# Nanobody replacements against holo-[acyl-carrier-protein] synthase

The target is holo-[acyl-carrier-protein] synthase from Bacteria candidate phyla.

Target sequence: MVRIGVDIVDIPRIRKAYEKYRDRFLKRVYSDAEIDYAFSRIDPFPSLAVRFAAKEAILKASGLRLPYHRIEILGRPPQVFINGRKGEGFSISLSHSSHDAVAVVIWVDTGN

Starting nanobody, numbered sequentially: EVQLVESGGGLVQAGGSLRLSCVASGIGANLYAMAWYRQPPGNERDWVATIIGDSTRYADSVKGRFTVSRDNAKNTLYLQMNSLEPEDTATYYCWDYDKKIWGQGTLVTVSS

The two are predicted to dock like this:
């Protein structure tokens, strides 16, 4: 079984959420590793937005119900980690423009 | 209207210490999300350290030697640099993530 999830996120909306809620927004949505990566770059918001889109797409593809900060998008190429463990069966691609971020997720459900 | 001015650079021997300052001025100045970058001679600007609220993050090359901090009463960001090495030679800039502005830079030269 192959499932697909996609999500598009408006980068300015992520910036506005960050400006309004600061640490509360960051810690609720992202892991420390994701925050570290984003803020090592001159503009962190494309990185934050595309990872938000990725988490939306992962939930759409898998049907999982998890808080966003328990889903991590780490590494080069980006890989999915769930509750600190590698997310089996996920393949992910991320992209952004100056305004929008998009994530595409393929999940291969081999059953149990 | 917000301006950032770095100071505290100079010539120092390897193993020595320096403290850099970045003073923010103008209407709307704040230091919530700030970074230090450095530009070695003939190279691109490299990320050094970030402070976001109470959280600090460091590039691997400076971890354990450099400390970023802020004094909100003085609108000043600091970079304490210890155990300096010749490869730390660069022009150091502060960066304001919210305003998307750079300071003018302050030169640090570490002699062996």
């Amino acid at each position: 079984m192959v499932r697909i999830g996609v999500d598009i996120v408006d980068i300015p909306r992520i910036r506005k959420a960050y400006e309004k809620y600061r640490d509360r927004f960051l810690k609720r949505v992202y892991s420390d590793a994701e925050i570290d990566y984003a803020f090592s770059r001159i503009d962190p918001f494309p990185s934050l937005a595309v990872r938000f889109a990725a988490k939306e797409a992962i939930l759409k593809a898998s049907g999982l119900r998890l808080p966003y900060h328990r889903i991590e998008i780490l590494g080069r190429p980006p890989q999915v980690f769930i509750n600190g463990r590698k997310g089996e069966g996920f393949s992910i691609s991320l992209s952004h423009s100056s305004h929008d971020a998009v994530a595409v997720v393929i999940w291969v459900d081999t059953g149990n | 209207e917000v301006q950032l001015v770095e100071s505290g650079g100079g010539l120092v021997q390897a193993g020595g210490s320096l403290r850099l300052s970045c003073v923010a001025s103008g209407i709307g100045a704040n230091l919530y999300a700030m970074a230090w970058y450095r530009q070695p001679p003939g190279n691109e600007r490299d990320w050094v350290a970030t402070i976001i609220g109470d959280s600090t993050r460091y590039a691997d090359s400076v971890k354990g030697r450099f400390t970023v901090s802020r004094d909100n009463a003085k609108n000043t960001l600091y970079l304490q640099m210890n155990s300096l090495e010749p490869e730390d030679t660069a022009t150091y800039y502060c960066w304001d993530y919210d305003k998307k502005i750079w300071g003018q830079g302050t030169l640090v030269t570490v002699s062996s």

Every structure and outcome here reflects how a predictive model sees the interface, and none comes from a laboratory measurement.

## The surface around target D36, F39 and I42

Q: Design 1 makes the replacement W95I in the starting nanobody, the first parent. This CDR3 tryptophan rests on target I42 and hydrogen-bonds to its backbone. What does isoleucine do?

A: It is expected to reduce affinity sharply, and no reliable binding arrangement emerges. Isoleucine is hydrophobic too, but it lacks the broad ring and NH donor that probably hold I42.

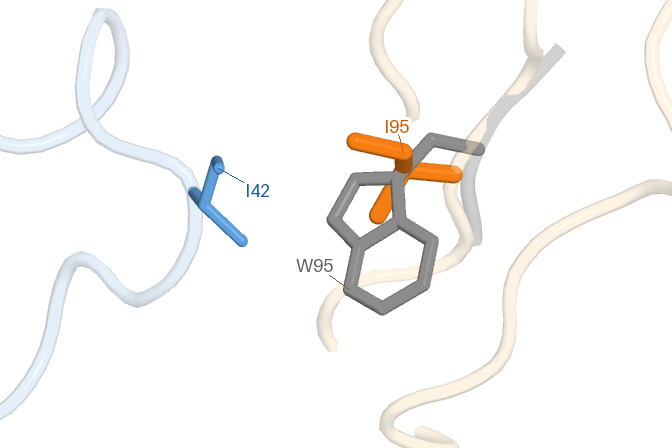
W95I beside target I42, with the old side chain gray, the new one orange and the target blue. In every panel, a dashed line is a polar contact in that particular model; some don't hold up in repeat predictions, and the text doesn't count them.

Q: Design 2 combines I52N in CDR2 with D98Y in CDR3. I52 touches target F39, and D98 forms a salt bridge with target R22. How does the pair fare?

A: The calculation strongly disfavors it and cannot place the nanobody with confidence. A polar amide beside F39, the lost charge pairing, or both could be responsible.

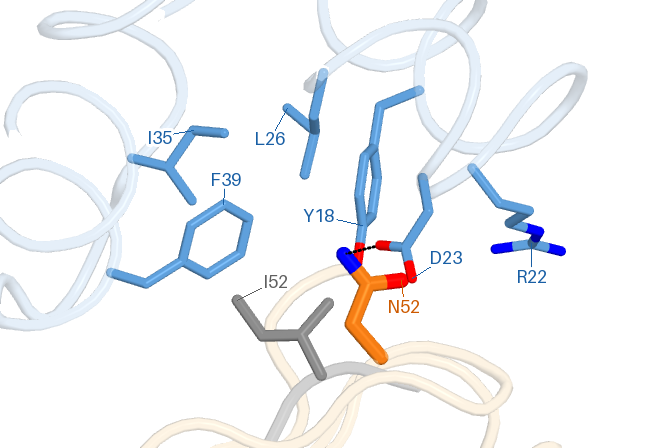
I52N with target Y18, R22, D23, L26, I35 and F39.

Q: Design 3 tries Y97R. This CDR3 tyrosine lies against target F39, I42 and P44 and hydrogen-bonds to the F39 backbone. Can arginine stand in?

A: A large reduction in affinity is expected, and the modelled complex is uncertain. A flexible, charged side chain probably suits this nonpolar patch poorly.

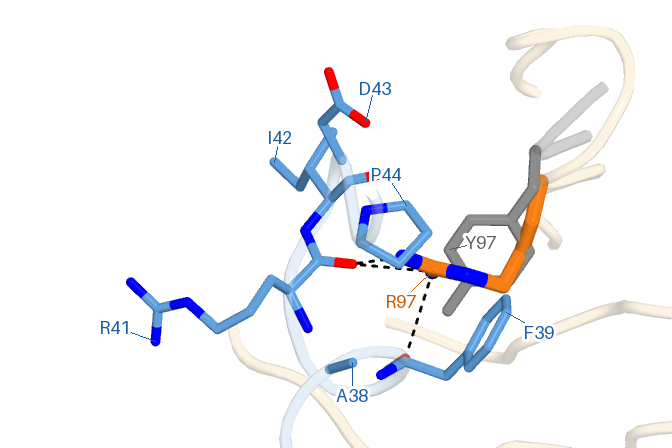
Y97R with target A38, F39, R41, I42, D43 and P44.

Q: Design 4 makes R57K in CDR2, where arginine leans on target D36. What follows from exchanging one positive residue for another?

A: Lysine is expected to enhance affinity, and this design becomes the parent. It also touches D36, so the contacts do not explain the gain. Its smaller tip may simply fit more easily.

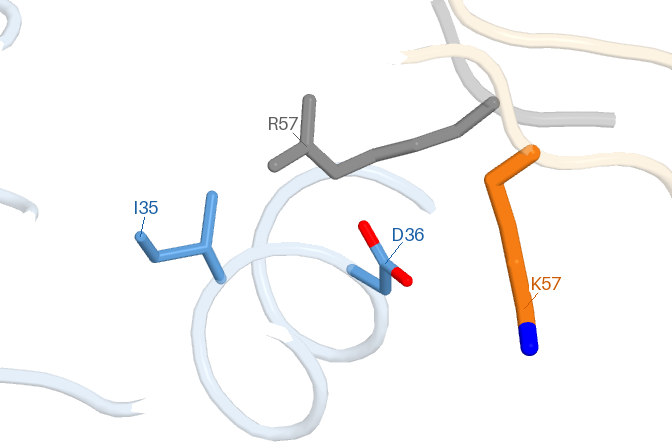
R57K with target I35 and D36.

## The region of target Y18, D23 and K27

Q: Design 5 pairs Y32W in CDR1 with K57R. Y32 contacts target Y18, R22 and D23 and hydrogen-bonds to D23, while K57 touches target D36. What is the effect?

A: The pair is heavily disfavored by the calculation. W32 reaches target L26 but loses the R22 contact and the D23 hydrogen bond, while R57 bonds to the D36 backbone. Losing the hydroxyl may matter, but this design also undoes the previous gain, so the blame cannot be assigned.

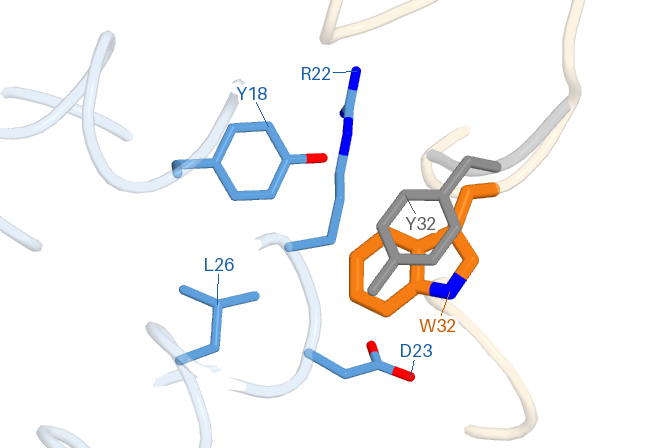
Y32W with target Y18, R22, D23 and L26.

Q: Design 6 introduces S55E in CDR2, where serine makes no lasting contact with the target. Does the replacement matter?

A: Yes, it is expected to reduce affinity greatly. The glutamate only grazes target K27, which does not explain the loss. An extra negative charge may be unwelcome near the target's acidic residues.

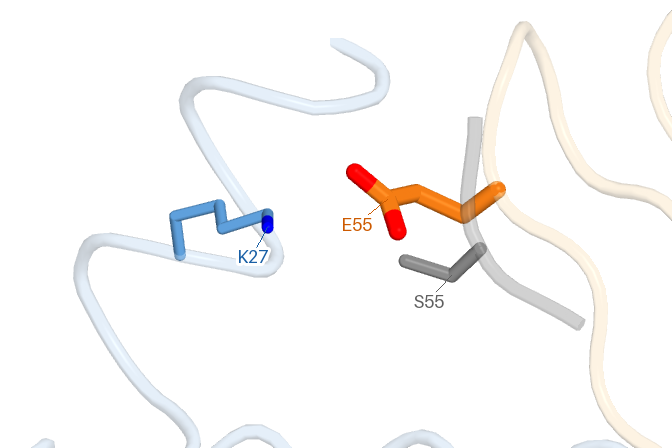
S55E with target K27.

Q: Design 7 tests Y32R, replacing the tyrosine that sits against target Y18, R22 and D23. What does a positive charge do here?

A: The calculation disfavors it by a wide margin and finds no dependable placement. Arginine could in principle pair with D23, but it gives up the ring and would bring like charge toward R22.

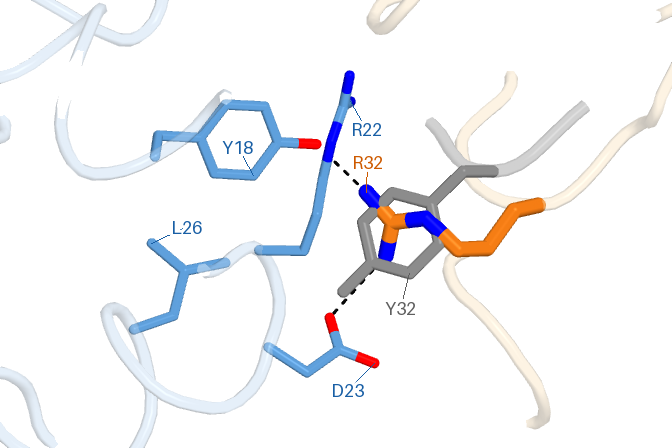
Y32R with target Y18, R22, D23 and L26.

Q: Design 8 puts Y32L at the same site, where tyrosine hydrogen-bonds to target D23. How does leucine compare?

A: Expected affinity falls steeply, again without a trustworthy complex. Hydrophobic bulk alone seems insufficient, and the position probably needs a ring and hydroxyl together.

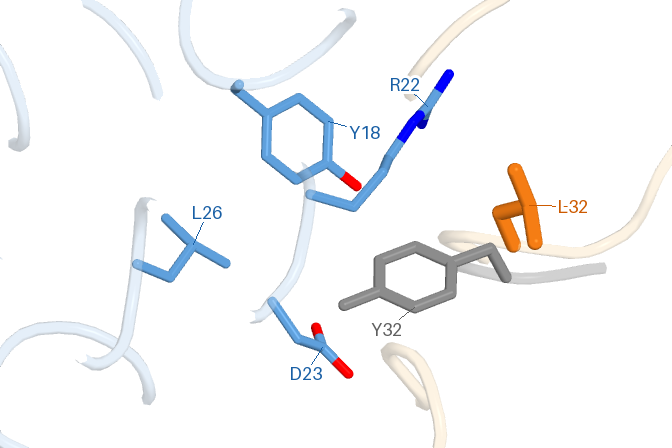
Y32L with target Y18, R22, D23 and L26.

## CDR3 and its neighbors

Q: Design 9 combines W95Y and Y97Q. W95 contacts and hydrogen-bonds to target I42. Y97 covers target F39, I42 and P44 and bonds to the backbone of F39 and R41. What is the result?

A: The combination is strongly disfavored, and its binding mode is unresolved. Both new residues can form hydrogen bonds, but they offer less nonpolar surface around I42. Their separate effects are unknown.

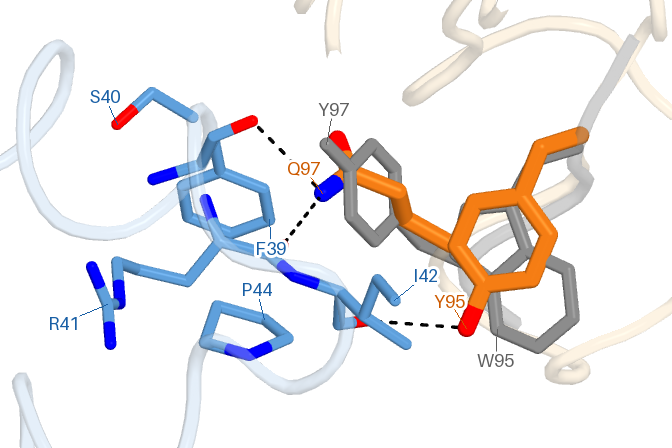
W95Y and Y97Q with target F39, S40, R41, I42 and P44.

Q: Design 10 makes D98E and K100S. D98 hydrogen-bonds to target Y18 and pairs with target R22, while K100 lies near the like charge of target R15. How does it fare?

A: It is expected to reduce affinity severely, and the model cannot settle on a complex. The contacts offer no explanation, since the acid is kept and an apparent repulsion is removed.

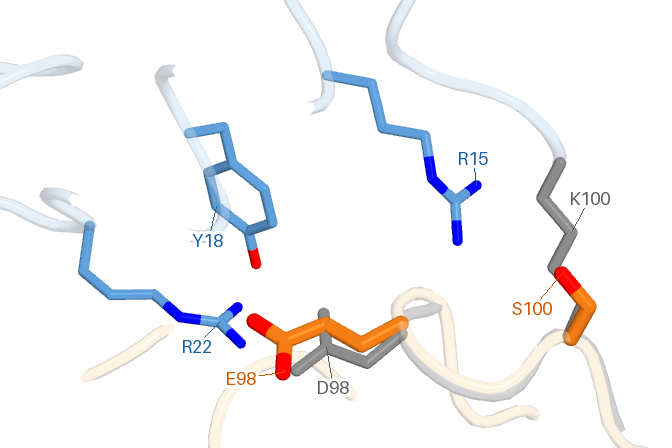
D98E and K100S laid onto the parent's pose, with target R15, Y18 and R22.

Q: Design 11 makes D98E alone, lengthening the acid that binds target Y18 and R22. What changes?

A: Expected affinity is about the same, and the parent stays. Glutamate preserves the hydrogen bond and salt bridge and also rests against Y18. The loss in design 10 therefore probably comes from K100S or from the combination.

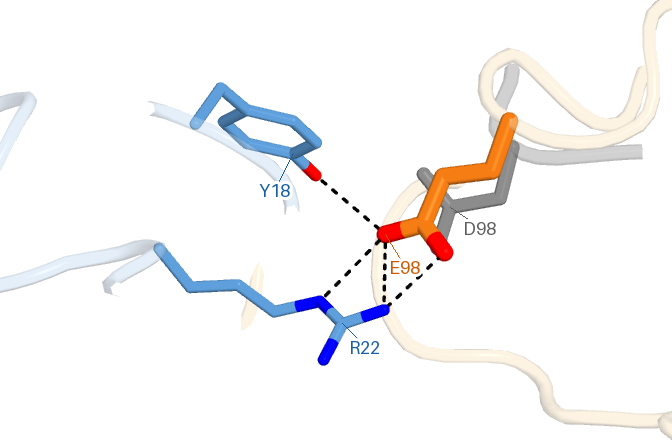
D98E with target Y18 and R22.

Q: Design 12 joins I52V to Y97F. I52 touches target I35 and F39. Y97 lies over target F39, I42 and P44 and bonds to the F39 and R41 backbone. What does trimming both do?

A: The calculation favors the pair, and both replacements enter the new parent. V52 keeps F39 but leaves I35, and F97 keeps the nonpolar contacts without the hydrogen bonds. The ring thus seems to matter more than the hydroxyl at 97, though neither replacement can be credited alone.

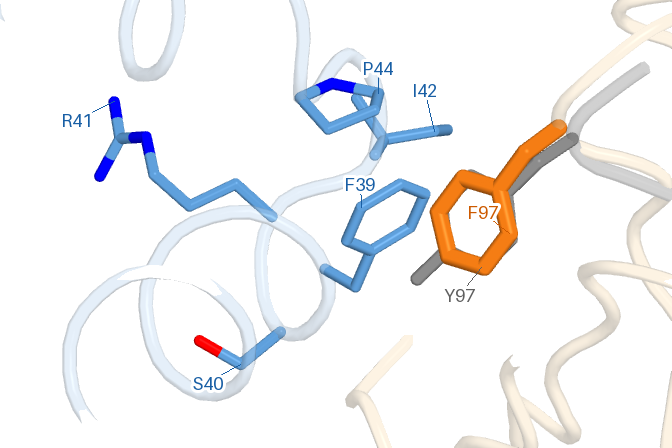
Y97F with target F39, S40, R41, I42 and P44.

## Side chains facing target R22, F39 and I42

Q: Design 13 tries V52P, replacing the valine against target F39. What does proline do?

A: A major drop in affinity is expected, with no credible docking. Proline removes a backbone NH and restricts the chain, which may distort the start of CDR2.

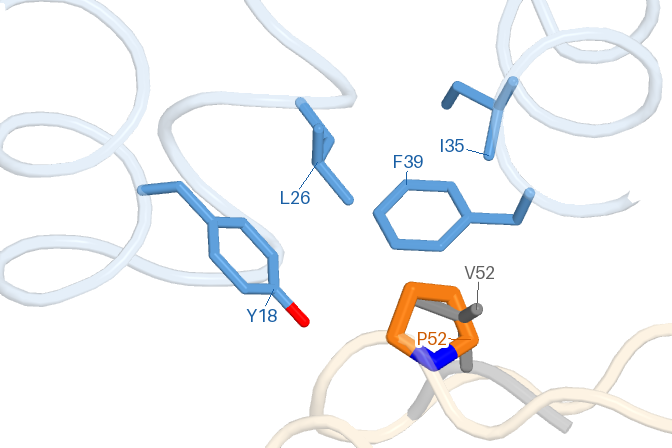
V52P with target Y18, L26, I35 and F39.

Q: Design 14 combines Y32L and K57R. Y32 contacts target Y18, R22 and D23, bonding to both the side chain and backbone of D23. K57 touches target D36. What is the outcome?

A: The calculation weighs heavily against it. R57 reaches target I35 and forms a salt bridge with D36, but L32 keeps only R22, and binder D98 loses its bond to Y18. Each replacement is disfavored on its own in earlier comparisons, and the new salt bridge evidently does not compensate.

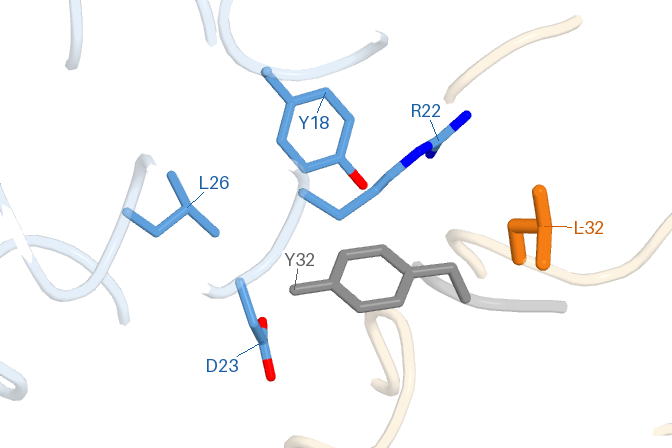
Y32L with target Y18, R22, D23 and L26.

Q: Design 15 makes N30D in CDR1, where asparagine just brushes target R22. How does an acid fare?

A: It is expected to reduce affinity substantially, and the nanobody's position becomes uncertain. The slight original contact does not explain this, and a nearby opposite charge clearly guarantees nothing.

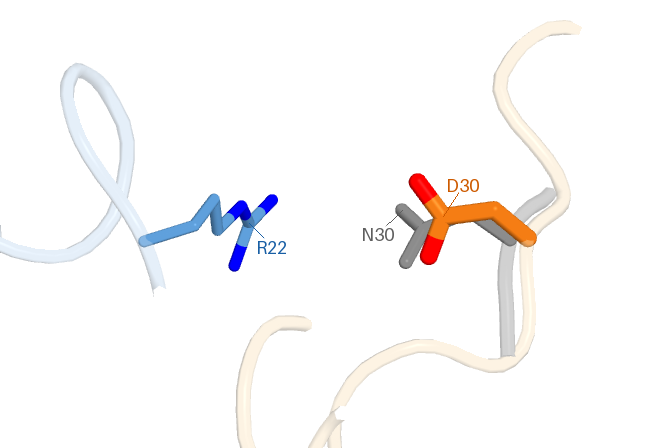
N30D laid onto the parent's pose, with target R22.

Q: Design 16 tests W95S at the tryptophan that covers target I42 and bonds to its backbone. Can a small hydrogen-bond donor serve?

A: Serine is strongly disfavored and yields no convincing complex. It is probably too short to reach the backbone or cover I42. Together with the isoleucine result, this suggests that the whole indole matters.

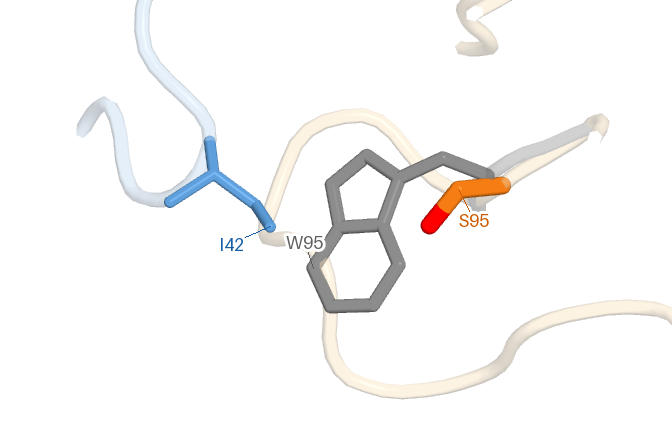
W95S laid onto the parent's pose, with target I42.

Q: Design 17 makes T50I in CDR2. Threonine touches target F39 and hydrogen-bonds to its backbone. What does a larger, nonpolar residue do?

A: Affinity is expected to fall sharply, and no secure pose appears. Isoleucine may crowd the site while leaving the F39 backbone without its polar partner.

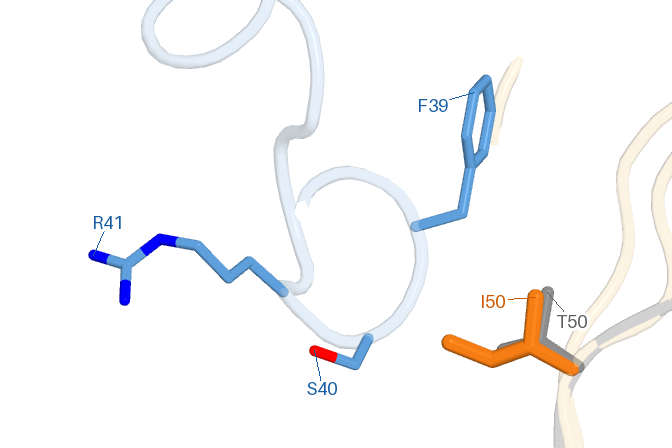
T50I laid onto the parent's pose, with target F39, S40 and R41.

## CDR2 beside target K27 and D36

Q: Design 18 introduces K57P, replacing the lysine against target D36. What is the effect?

A: Proline is expected to enhance affinity and is carried into the new parent. It still touches D36, and binder D54 gains a salt bridge with target K27. Proline may steady the loop in a helpful shape. The preference for proline over lysine over arginine suggests that compact fit matters more here than charge.

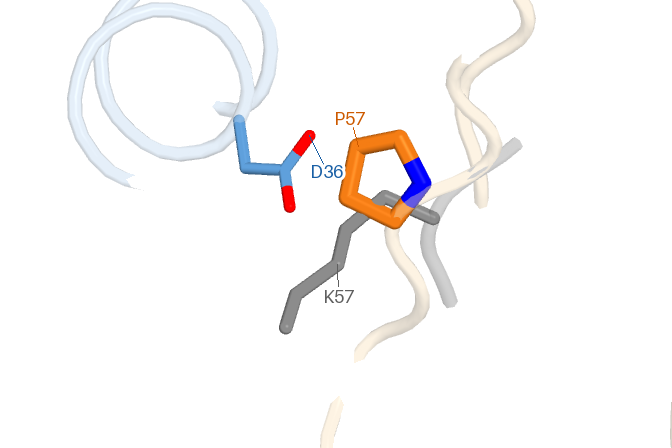
K57P with target D36.

Q: Design 19 tries S55W, where serine now lightly meets target K27, I35 and D36. What does a large ring do?

A: The calculation is essentially indifferent, so the parent stays. W55 contacts target D23, L26, K27, D32 and I35 and hydrogen-bonds to D32. However, binder D54 loses its K27 salt bridge and approaches the like charge of D23, which may cancel the gain. Since bulk is tolerated, charge is the likelier problem with S55E.

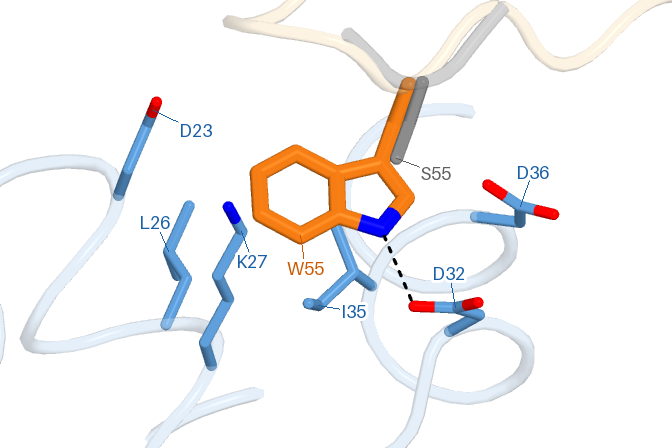
S55W with target D23, L26, K27, D32, I35 and D36.

## What the target wants

The best design overall is design 18, which differs from the start by I52V, R57P and Y97F. Its interface is modelled with confidence, and its expected affinity is far higher than that of the starting nanobody.

Final sequence: EVQLVESGGGLVQAGGSLRLSCVASGIGANLYAMAWYRQPPGNERDWVATIVGDSTPYADSVKGRFTVSRDNAKNTLYLQMNSLEPEDTATYYCWDFDKKIWGQGTLVTVSS

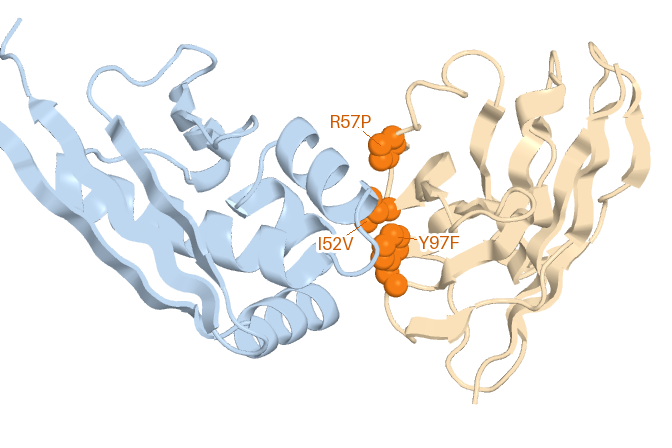
The final complex, with the target pale blue, the binder pale orange and the changed side chains as orange spheres.

Around target F39, I42 and P44, the predictions favor tryptophan at binder position 95, an aromatic ring at 97, threonine at 50 and a small branched hydrophobic residue at 52. Binder W95 and T50 also hydrogen-bond to the target backbone. Framework residues Y37 and W102 meet target I42, and W47 meets target S40, though none of these is varied.

Near target Y18, R22 and D23, the predictions favor tyrosine at binder position 32 and an acid of either length at 98. Beside target D36, they favor proline at 57, with binder D54 paired to target K27.

They disfavor shrinking W95, removing the ring at 32 or 97, and placing isoleucine at 50, proline at 52 or an acid at 30 or 55. Binder K100 is probably best kept. Added contacts are not favored in themselves, especially when existing polar interactions are lost along the way.